# Mutating a minibinder against flavoredoxin

The target was a bacterial flavoredoxin: MTKKPFPLDKVYTLIEPGPILMVTTRFGNRPNIMTMSWHTMIDFLPPLVGLVIGDQSHTFRALKATGECVINIPTAPLIKKAVRCGNVSGRSVDKFKAFRLTPVKAAEVKAPMIGECCASLECRTVDQGMAERYNLFILEVVKAWADSRIKNPRMIHHRGKDLFAISGKTLRIASGMK

The starting binder was: MTRRERDIRILSGLTVTMIYNPYNEFQLDVMRKLFEHLAKRNGGDDDREFRLIQFIFDRLEAAYYQ

Computed backbone of the complex, before any changes:
């Protein structure tokens, strides 16, 4: 509800900065959240995103089985919860309840969105042929949502181990770029 | 977009992520294996764009182990 539809041709502006992501799945009626940082924007329209996911994770199994997830983008106030989500296996824990995060029903996929994140990208797998041996999922963003009231989302960037950086201010510079 | 173009974008995008952010042995292992797989299905050393990305990745790997 707080988030509004966001243009698919602008999804790259959320992914290319390289923030940490909170990826949600639903497998066997159980939601899960995984925090991750190794991803890349593959194509702009339709938006295709590559995620590299460890094959021992619950999210790997859930995404392989269902072909659906939501990519949620946290900002600075959420950093402690994002880290906690990354440190706990989702096989036996509902992380929404455990870490007091709000599940929001998605429009196109069964995985929930995270209400507290500044953006949520509903995804379907378009190619997982490289998942088993190379941990790579290629996803299409089929619906995107962003909180339009946030002019400068303070995204979170992993610097290795226990270090994180928060994005700085956004500047407008006249250019020919589209 | 052709499969070759997609493969090049995958490799270049993941490599750029490693240039920008600290990387570890898991990421190097995944990247090496993925590089070898995508190189094989796209003609290996005969592909100029693939060779360029390979050169960059080899530098990142060498820097990690020095």
């Amino acid at each position: 509800m707080t988030k509004k539809p966001f243009p698919l041709d602008k999804v790259y502006t959320l992914i290319e900065p390289g923030p940490i992501l909170m990826v949600t799945t639903r497998f066997g009626n159980r939601p899960n959240i995984m925090t991750m940082s190794w991803h890349t924007m593959i194509d702009f329209l339709p938006p295709l995103v590559g995620l590299v996911i460890g094959d021992q994770s619950h999210t790997f199994r859930a995404l392989k089985a269902t072909g659906e997830c939501v990519i949620n983008i946290p900002t600075a106030p959420l950093i402690k919860k994002a880290v906690r989500c990354g440190n706990v296996s989702g096989r036996s824990v509902d992380k929404f309840k455990a870490f007091r995060l709000t599940p929001v029903k998605a429009a196109e996929v069964k995985a929930p969105m995270i209400g507290e994140c500044c953006a949520s990208l509903e995804c379907r797998t378009v190619d997982q042929g490289m998942a088993e041996r190379y941990n790579l999922f290629i996803l299409e963003v089929v619906k995107a949502w962003a909180d339009s009231r946030i002019k400068n989302p303070r995204m979170i960037h992993h610097r290795g181990k226990d270090l994180f950086a928060i994005s700085g201010k956004t500047l407008r510079i006249a250019s020919g770029m589209k | 977009m052709t499969r070759r173009e997609r493969d090049i974008r995958i490799l270049s995008g993941l490599t750029v992520t490693m240039i920008y952010n600290p990387y570890n042995e898991f990421q190097l292992d995944v990247m090496r294996k993925l590089f070898e797989h995508l190189a094989k299905r796209n003609g290996g050393d005969d592909d100029r764009e693939f060779r360029l990305i390979q050169f960059i990745f080899d530098r990142l790997e060498a820097a990690y182990y020095q």

Every structure and binding outcome here was computed from predicted complexes, not measured.

## N21L and L34W

Binder Asn21, in the loop between the first two helices, grazed target His158, while Leu34 in helix 2 rested against target Tyr134 and Leu136. The model said these mutations greatly weakened the interface, and the starting binder remained the working design. No reliable bound arrangement emerged. Tryptophan may have been too large for the leucine's place, though losing the asparagine could also have mattered.

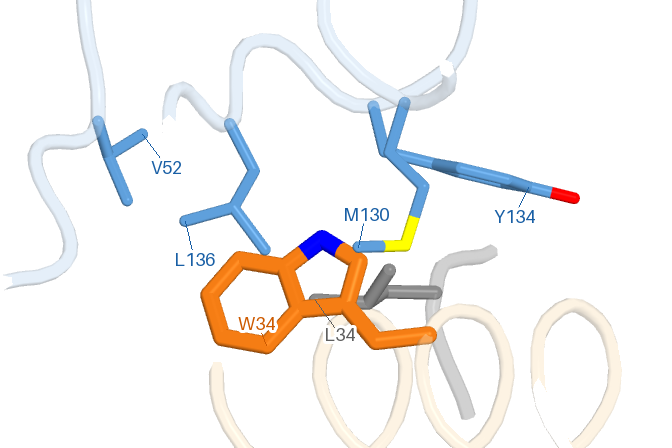
L34W near target Tyr134 and Leu136, with the old side chain gray, the new one orange and target residues blue. The close-ups each come from a single predicted structure, whose polar contacts are dashed; the description keeps to bonds found in a majority of the models.

## T17N and P22Y

Thr17 in helix 1 touched target Trp38 and hydrogen-bonded to the backbone of target His39. Loop residue Pro22 leaned on target Arg159.

This mutant was predicted to outperform the start and became the working design. Asn17 bonded to the backbone of target Ser37 instead. Tyr22 lay against target Arg159 and Gly160 and made a backbone-to-backbone hydrogen bond with His158. Proline lacks a backbone NH, so replacing it may have helped the loop pair with that strand, although neither mutation was tested alone.

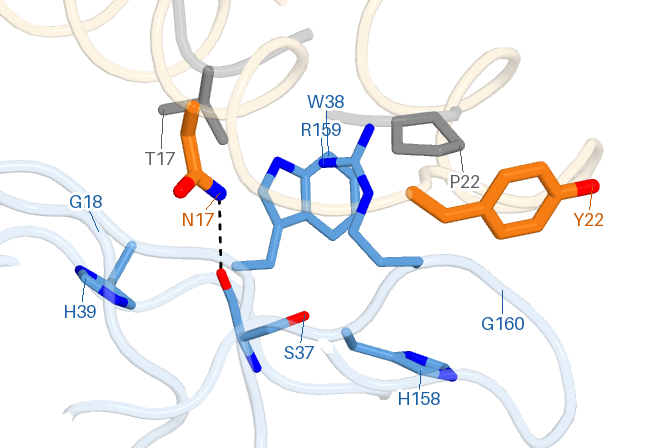
T17N and P22Y beside target Ser37, His39 and His158 to Gly160.

## Y22F and Q27M

Tyr22 held the loop against target His158 to Gly160, and Gln27 in helix 2 touched target Trp38. Relative to the working design, this mutant probably bound far worse, so it was dropped. The model could not place it convincingly. Both mutations removed polar groups, but neither group had a clear hydrogen bond to the target, leaving the size of the loss unexplained.

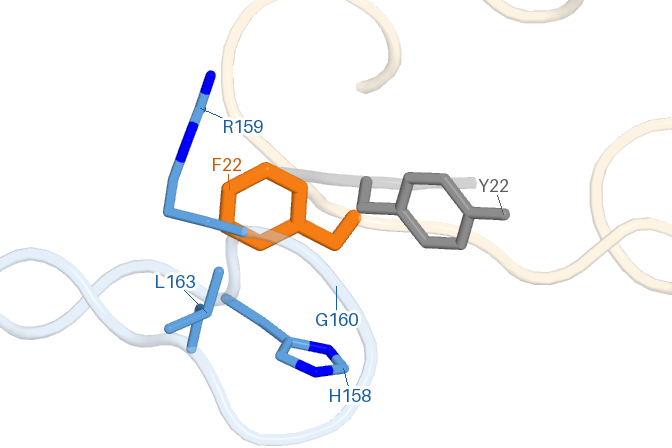
Y22F next to target His158, Arg159 and Gly160.

## I10M and L14Y

Both positions lay in helix 1, Ile10 against target Ile42 and Leu136, and Leu14 against target His39, Thr40 and Val52. With the mutations introduced, the prediction was much looser binding with no dependable pose, and neither was kept. This largely hydrophobic patch may have suited compact aliphatic side chains better than a flexible methionine or a bulky tyrosine.

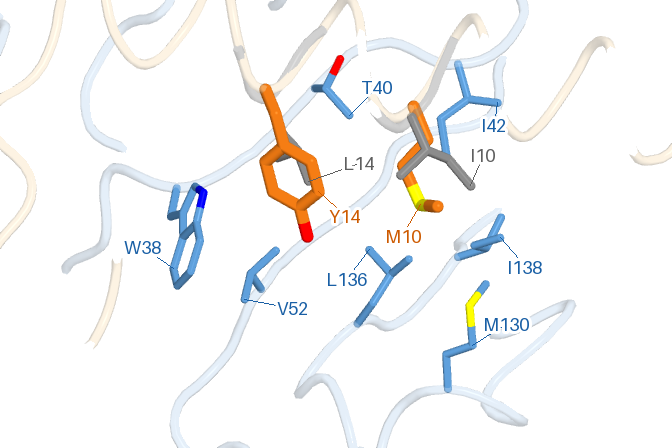
I10M and L14Y among target Trp38, Thr40, Ile42, Val52 and Leu136.

## R6S and N17Q

In helix 1, Arg6 brushed target Ile42, Leu48, Asp127 and Ile138, while Asn17 bonded to the backbone of target Ser37. The binder's modelled grip loosened sharply, and the working design stood. With no credible complex to inspect, I could only infer that glutamine's extra methylene misplaced the amide, or that serine gave up useful reach.

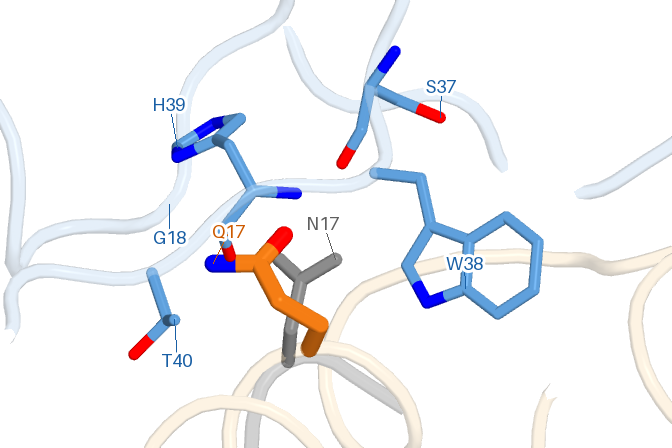
N17Q alongside target Ser37, Trp38 and His39.

## R9Y and V30L

Arg9 in helix 1 lay against target Ile42 and hydrogen-bonded to its backbone. Val30 in helix 2 touched target Trp38 and Tyr134. Once both were mutated, the predicted interaction weakened drastically, and the pair was discarded. The binder's position became uncertain. Tyrosine could not reproduce arginine's charge or flexibility, and leucine may have crowded the target's aromatic rings.

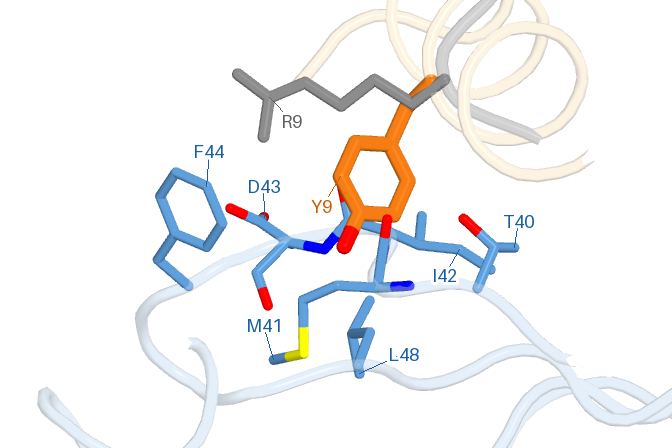
R9Y by target Ile42, Asp43 and Phe44.

## N17T and D46S

This mutant restored threonine in place of Asn17, the partner of target Ser37, and replaced Asp46, a loop residue with no lasting target contact. The model said the interface weakened, so Asn17 and Asp46 stayed.

Thr17 returned to target Trp38 and the His39 backbone. Binder Leu14 and Met31 gained contact with Trp38, while binder Arg9, Ile19 and Tyr20 lost contacts. Since position 46 remained away from the target, the likelier explanation was a preference for asparagine at 17, though an indirect effect of D46S was possible.

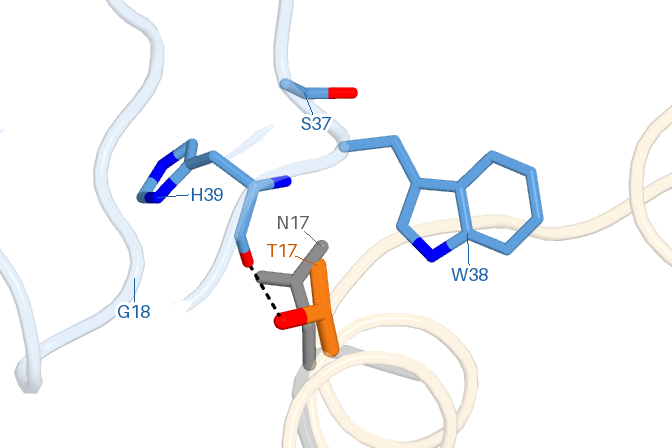
N17T beside target Ser37, Trp38 and His39.

## Y23W and Q27I

Loop residue Tyr23 both touched and hydrogen-bonded to target Trp38, which binder Gln27 also contacted. The mutant was predicted to underperform the working design by a wide margin and was set aside. It had no trustworthy docked structure. A larger ring and a branched side chain may have fitted poorly around Trp38, and the tyrosine hydroxyl was gone too.

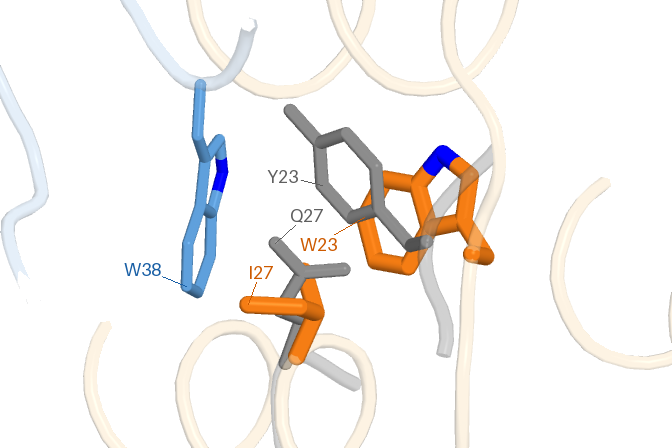
Y23W and Q27I around target Trp38.

## N21D and L38R

By now Asn21 hydrogen-bonded to the backbones of target Gly18 and His158 and touched target Ser37. The binder's Leu38, in helix 2, met target Met130.

Relative to the working design, this mutant probably bound far worse, and it was not retained. No convincing pose was found. Aspartate, like the earlier leucine, lacks the side-chain NH₂ that can donate to backbone carbonyls, which might explain both results. Arginine also brought charge to a hydrophobic contact.

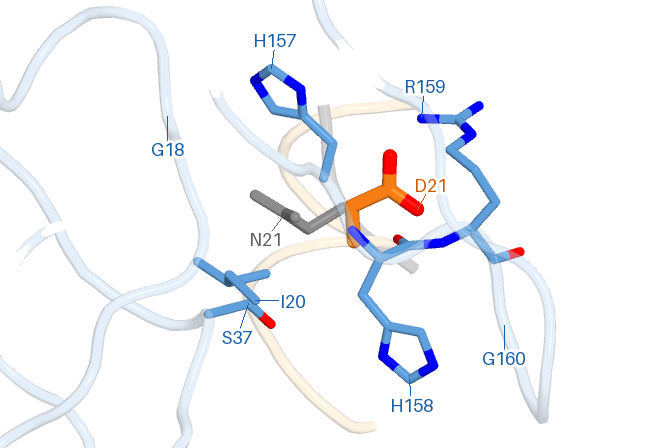
N21D near target Gly18, Ser37 and His158.

## I19V and L38P

Ile19 in helix 1 made a backbone hydrogen bond to target Arg159, and binder Leu38 still touched target Met130. The prediction for this pair was much looser binding, leaving the working design unchanged. The model did not settle on a complex. Proline was the more obvious suspect, since it disrupts helices and, like the earlier arginine, removed the leucine beside Met130.

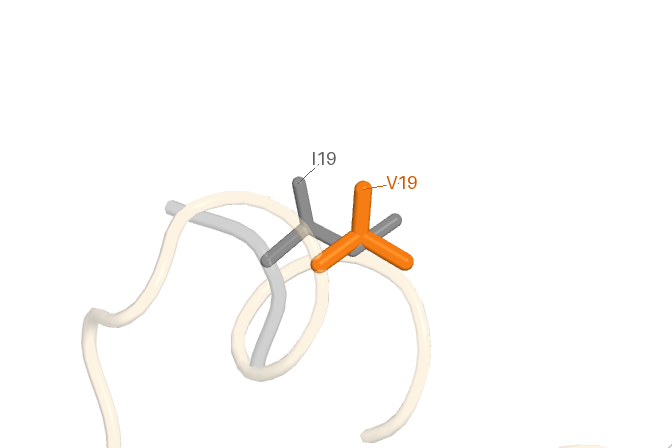
I19V, with no target residue close enough to be drawn.

## M31F and E36D

In helix 2, Met31 only skimmed target Trp38, and Glu36 had no persistent target contact. These mutations tightened the binder's predicted grip, and both entered the working design.

Phe31 packed against target Trp38, as did binder Leu14 and Asn17, and Leu14 added a backbone hydrogen bond to it. Binder Ile19 and Tyr20 lost contacts, evidently dispensable ones. Asp36 stayed clear of the target, so better aromatic packing around Trp38 was the plausible, though unisolated, cause.

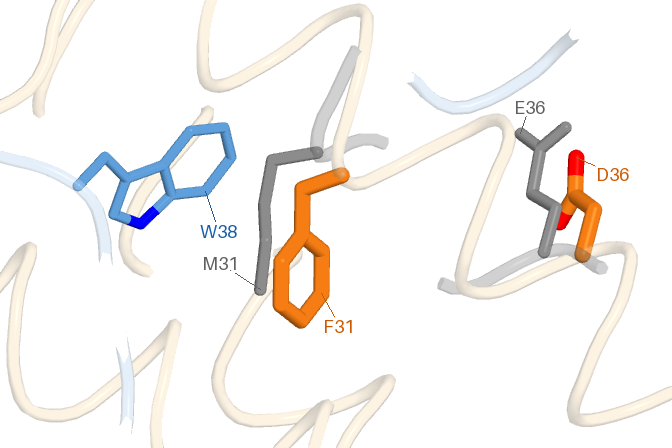
M31F and E36D, shown with target Trp38.

## R9I and Q27H

Arg9 now made only glancing contact with target Thr40, Ile42 and Phe44, while Gln27 still lay on target Trp38. Once the mutations were introduced, the computed interaction weakened severely, and both were rejected. No pose could be trusted. Each position had already featured in a large predicted loss, but their modest contacts did not explain the sensitivity.

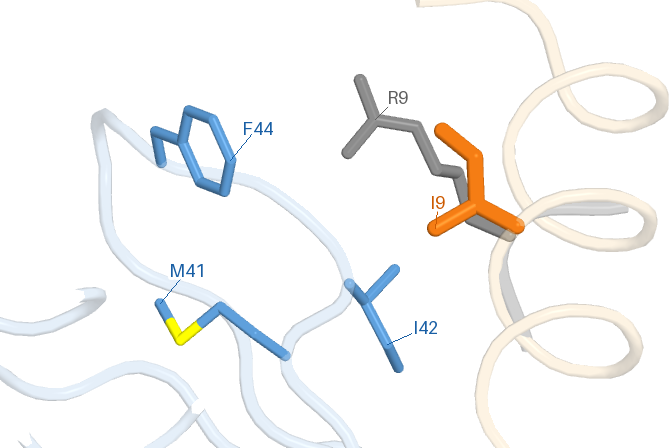
R9I close to target Met41, Ile42 and Phe44.

## G13Q, V30Y and K33W

Gly13 in helix 1 sat just within reach of target Thr40. In helix 2, Val30 touched target Trp38 and Lys33 touched target Tyr134. The model said this mutant greatly weakened the interface, and it went no further. Its placement was unresolved. All three side chains grew, so crowding seemed likely, consistent with the earlier mutant containing V30L.

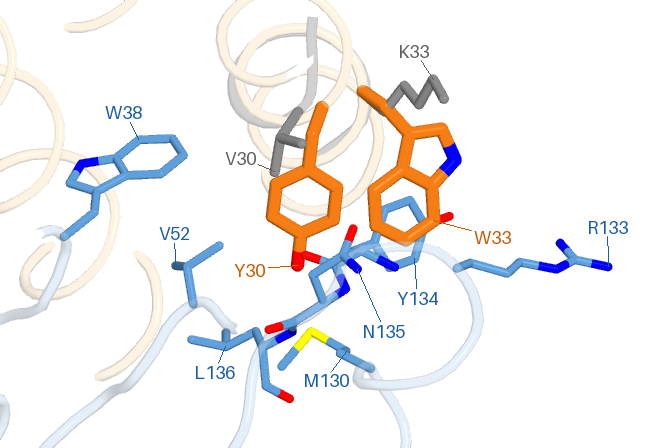
V30Y and K33W near target Trp38, Tyr134 and Leu136.

## Y20L, F26W and H37Y

Tyr20 in helix 1 had no consistent target contact. In helix 2, Phe26 grazed target Asn135, and His37 lay against target Met130 and Tyr134. This mutant was predicted to outperform the working design and replaced it.

Trp26 reached target Trp38, Val52, Ile53, Gly54 and Asn135. Tyr37 kept the histidine's partners, and Leu20 lightly touched target Glu16, Pro17 and His157. Binder Asn21 and Tyr22 also formed hydrogen bonds to the target's His158 backbone. The indole appeared to fill space that phenylalanine had left empty, but the credit could not be divided among the three.

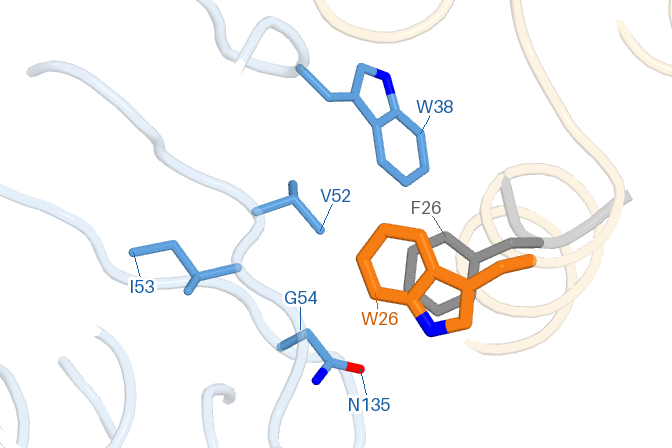
F26W with target Trp38, Val52, Ile53, Gly54 and Asn135.

## R6H and R9V

In helix 1, Arg6 rested on target Ile42, and Arg9 brushed target Thr40, Met41, Ile42 and Phe44. Relative to the working design, this mutant probably bound far worse, so both arginines stayed. Its bound arrangement was unreliable. Losing long, positive side chains near target Asp43 and Asp127 might have mattered, which would fit the other substitutions at these positions.

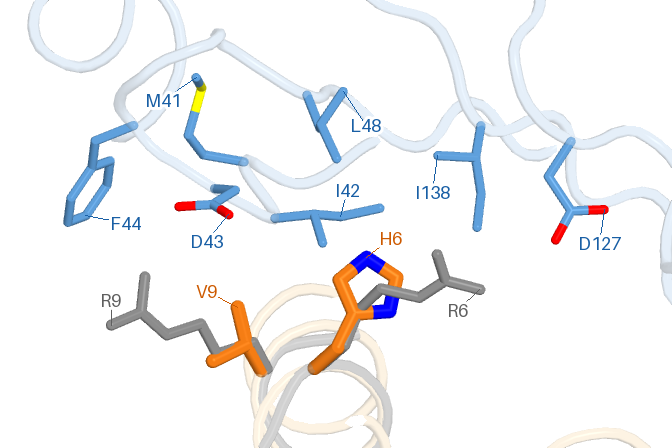
R6H and R9V near target Ile42, Asp43, Phe44 and Asp127.

## What the predictions favored

The best design carried T17N, Y20L, P22Y, F26W, M31F, E36D and H37Y. It had a confidently modelled interface and was predicted to bind far better than the start.

Its sequence was: MTRRERDIRILSGLTVNMILNYYNEWQLDVFRKLFDYLAKRNGGDDDREFRLIQFIFDRLEAAYYQ

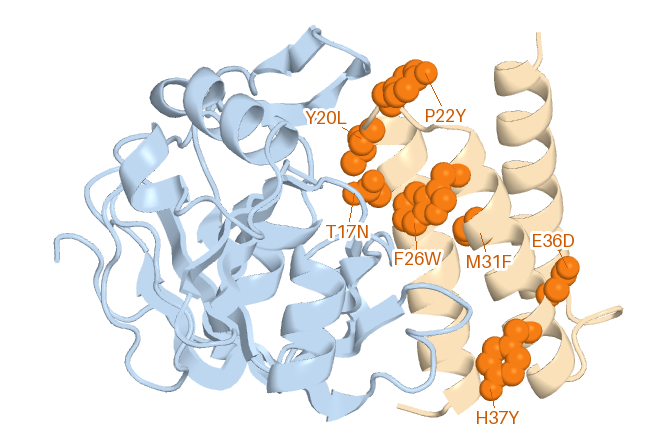
The final complex, with the target pale blue, the binder pale orange and side chains that differ from the start as orange spheres.

Above all, the predictions favored surrounding target Trp38, using aromatic rings at binder positions 26 and 31 alongside Leu14, Asn17, Met18, Gln27 and Val30. Aliphatic Ile10, Leu14 and Leu34 covered the hydrophobic surface around target Ile42, Val52 and Leu136, while binder Lys33 and Tyr37 lay against target Tyr134.

The polar contacts mainly used the target's backbone. Short amides suited this: binder Asn17 bonded to target Ser37 and His39, and binder Asn21 to target Gly18 and His158. Binder Tyr22 paired with that His158 strand through its own backbone.

Extra bulk appeared in predicted gains where contact had been light, at binder positions 26 and 31, and in losses at the already packed 14, 30 and 34. The predictions also disfavored mutants that replaced binder Arg6, Arg9, Asn21, Gln27 or Leu38. Because mutations always came in groups, these were inferred preferences rather than separately established rules.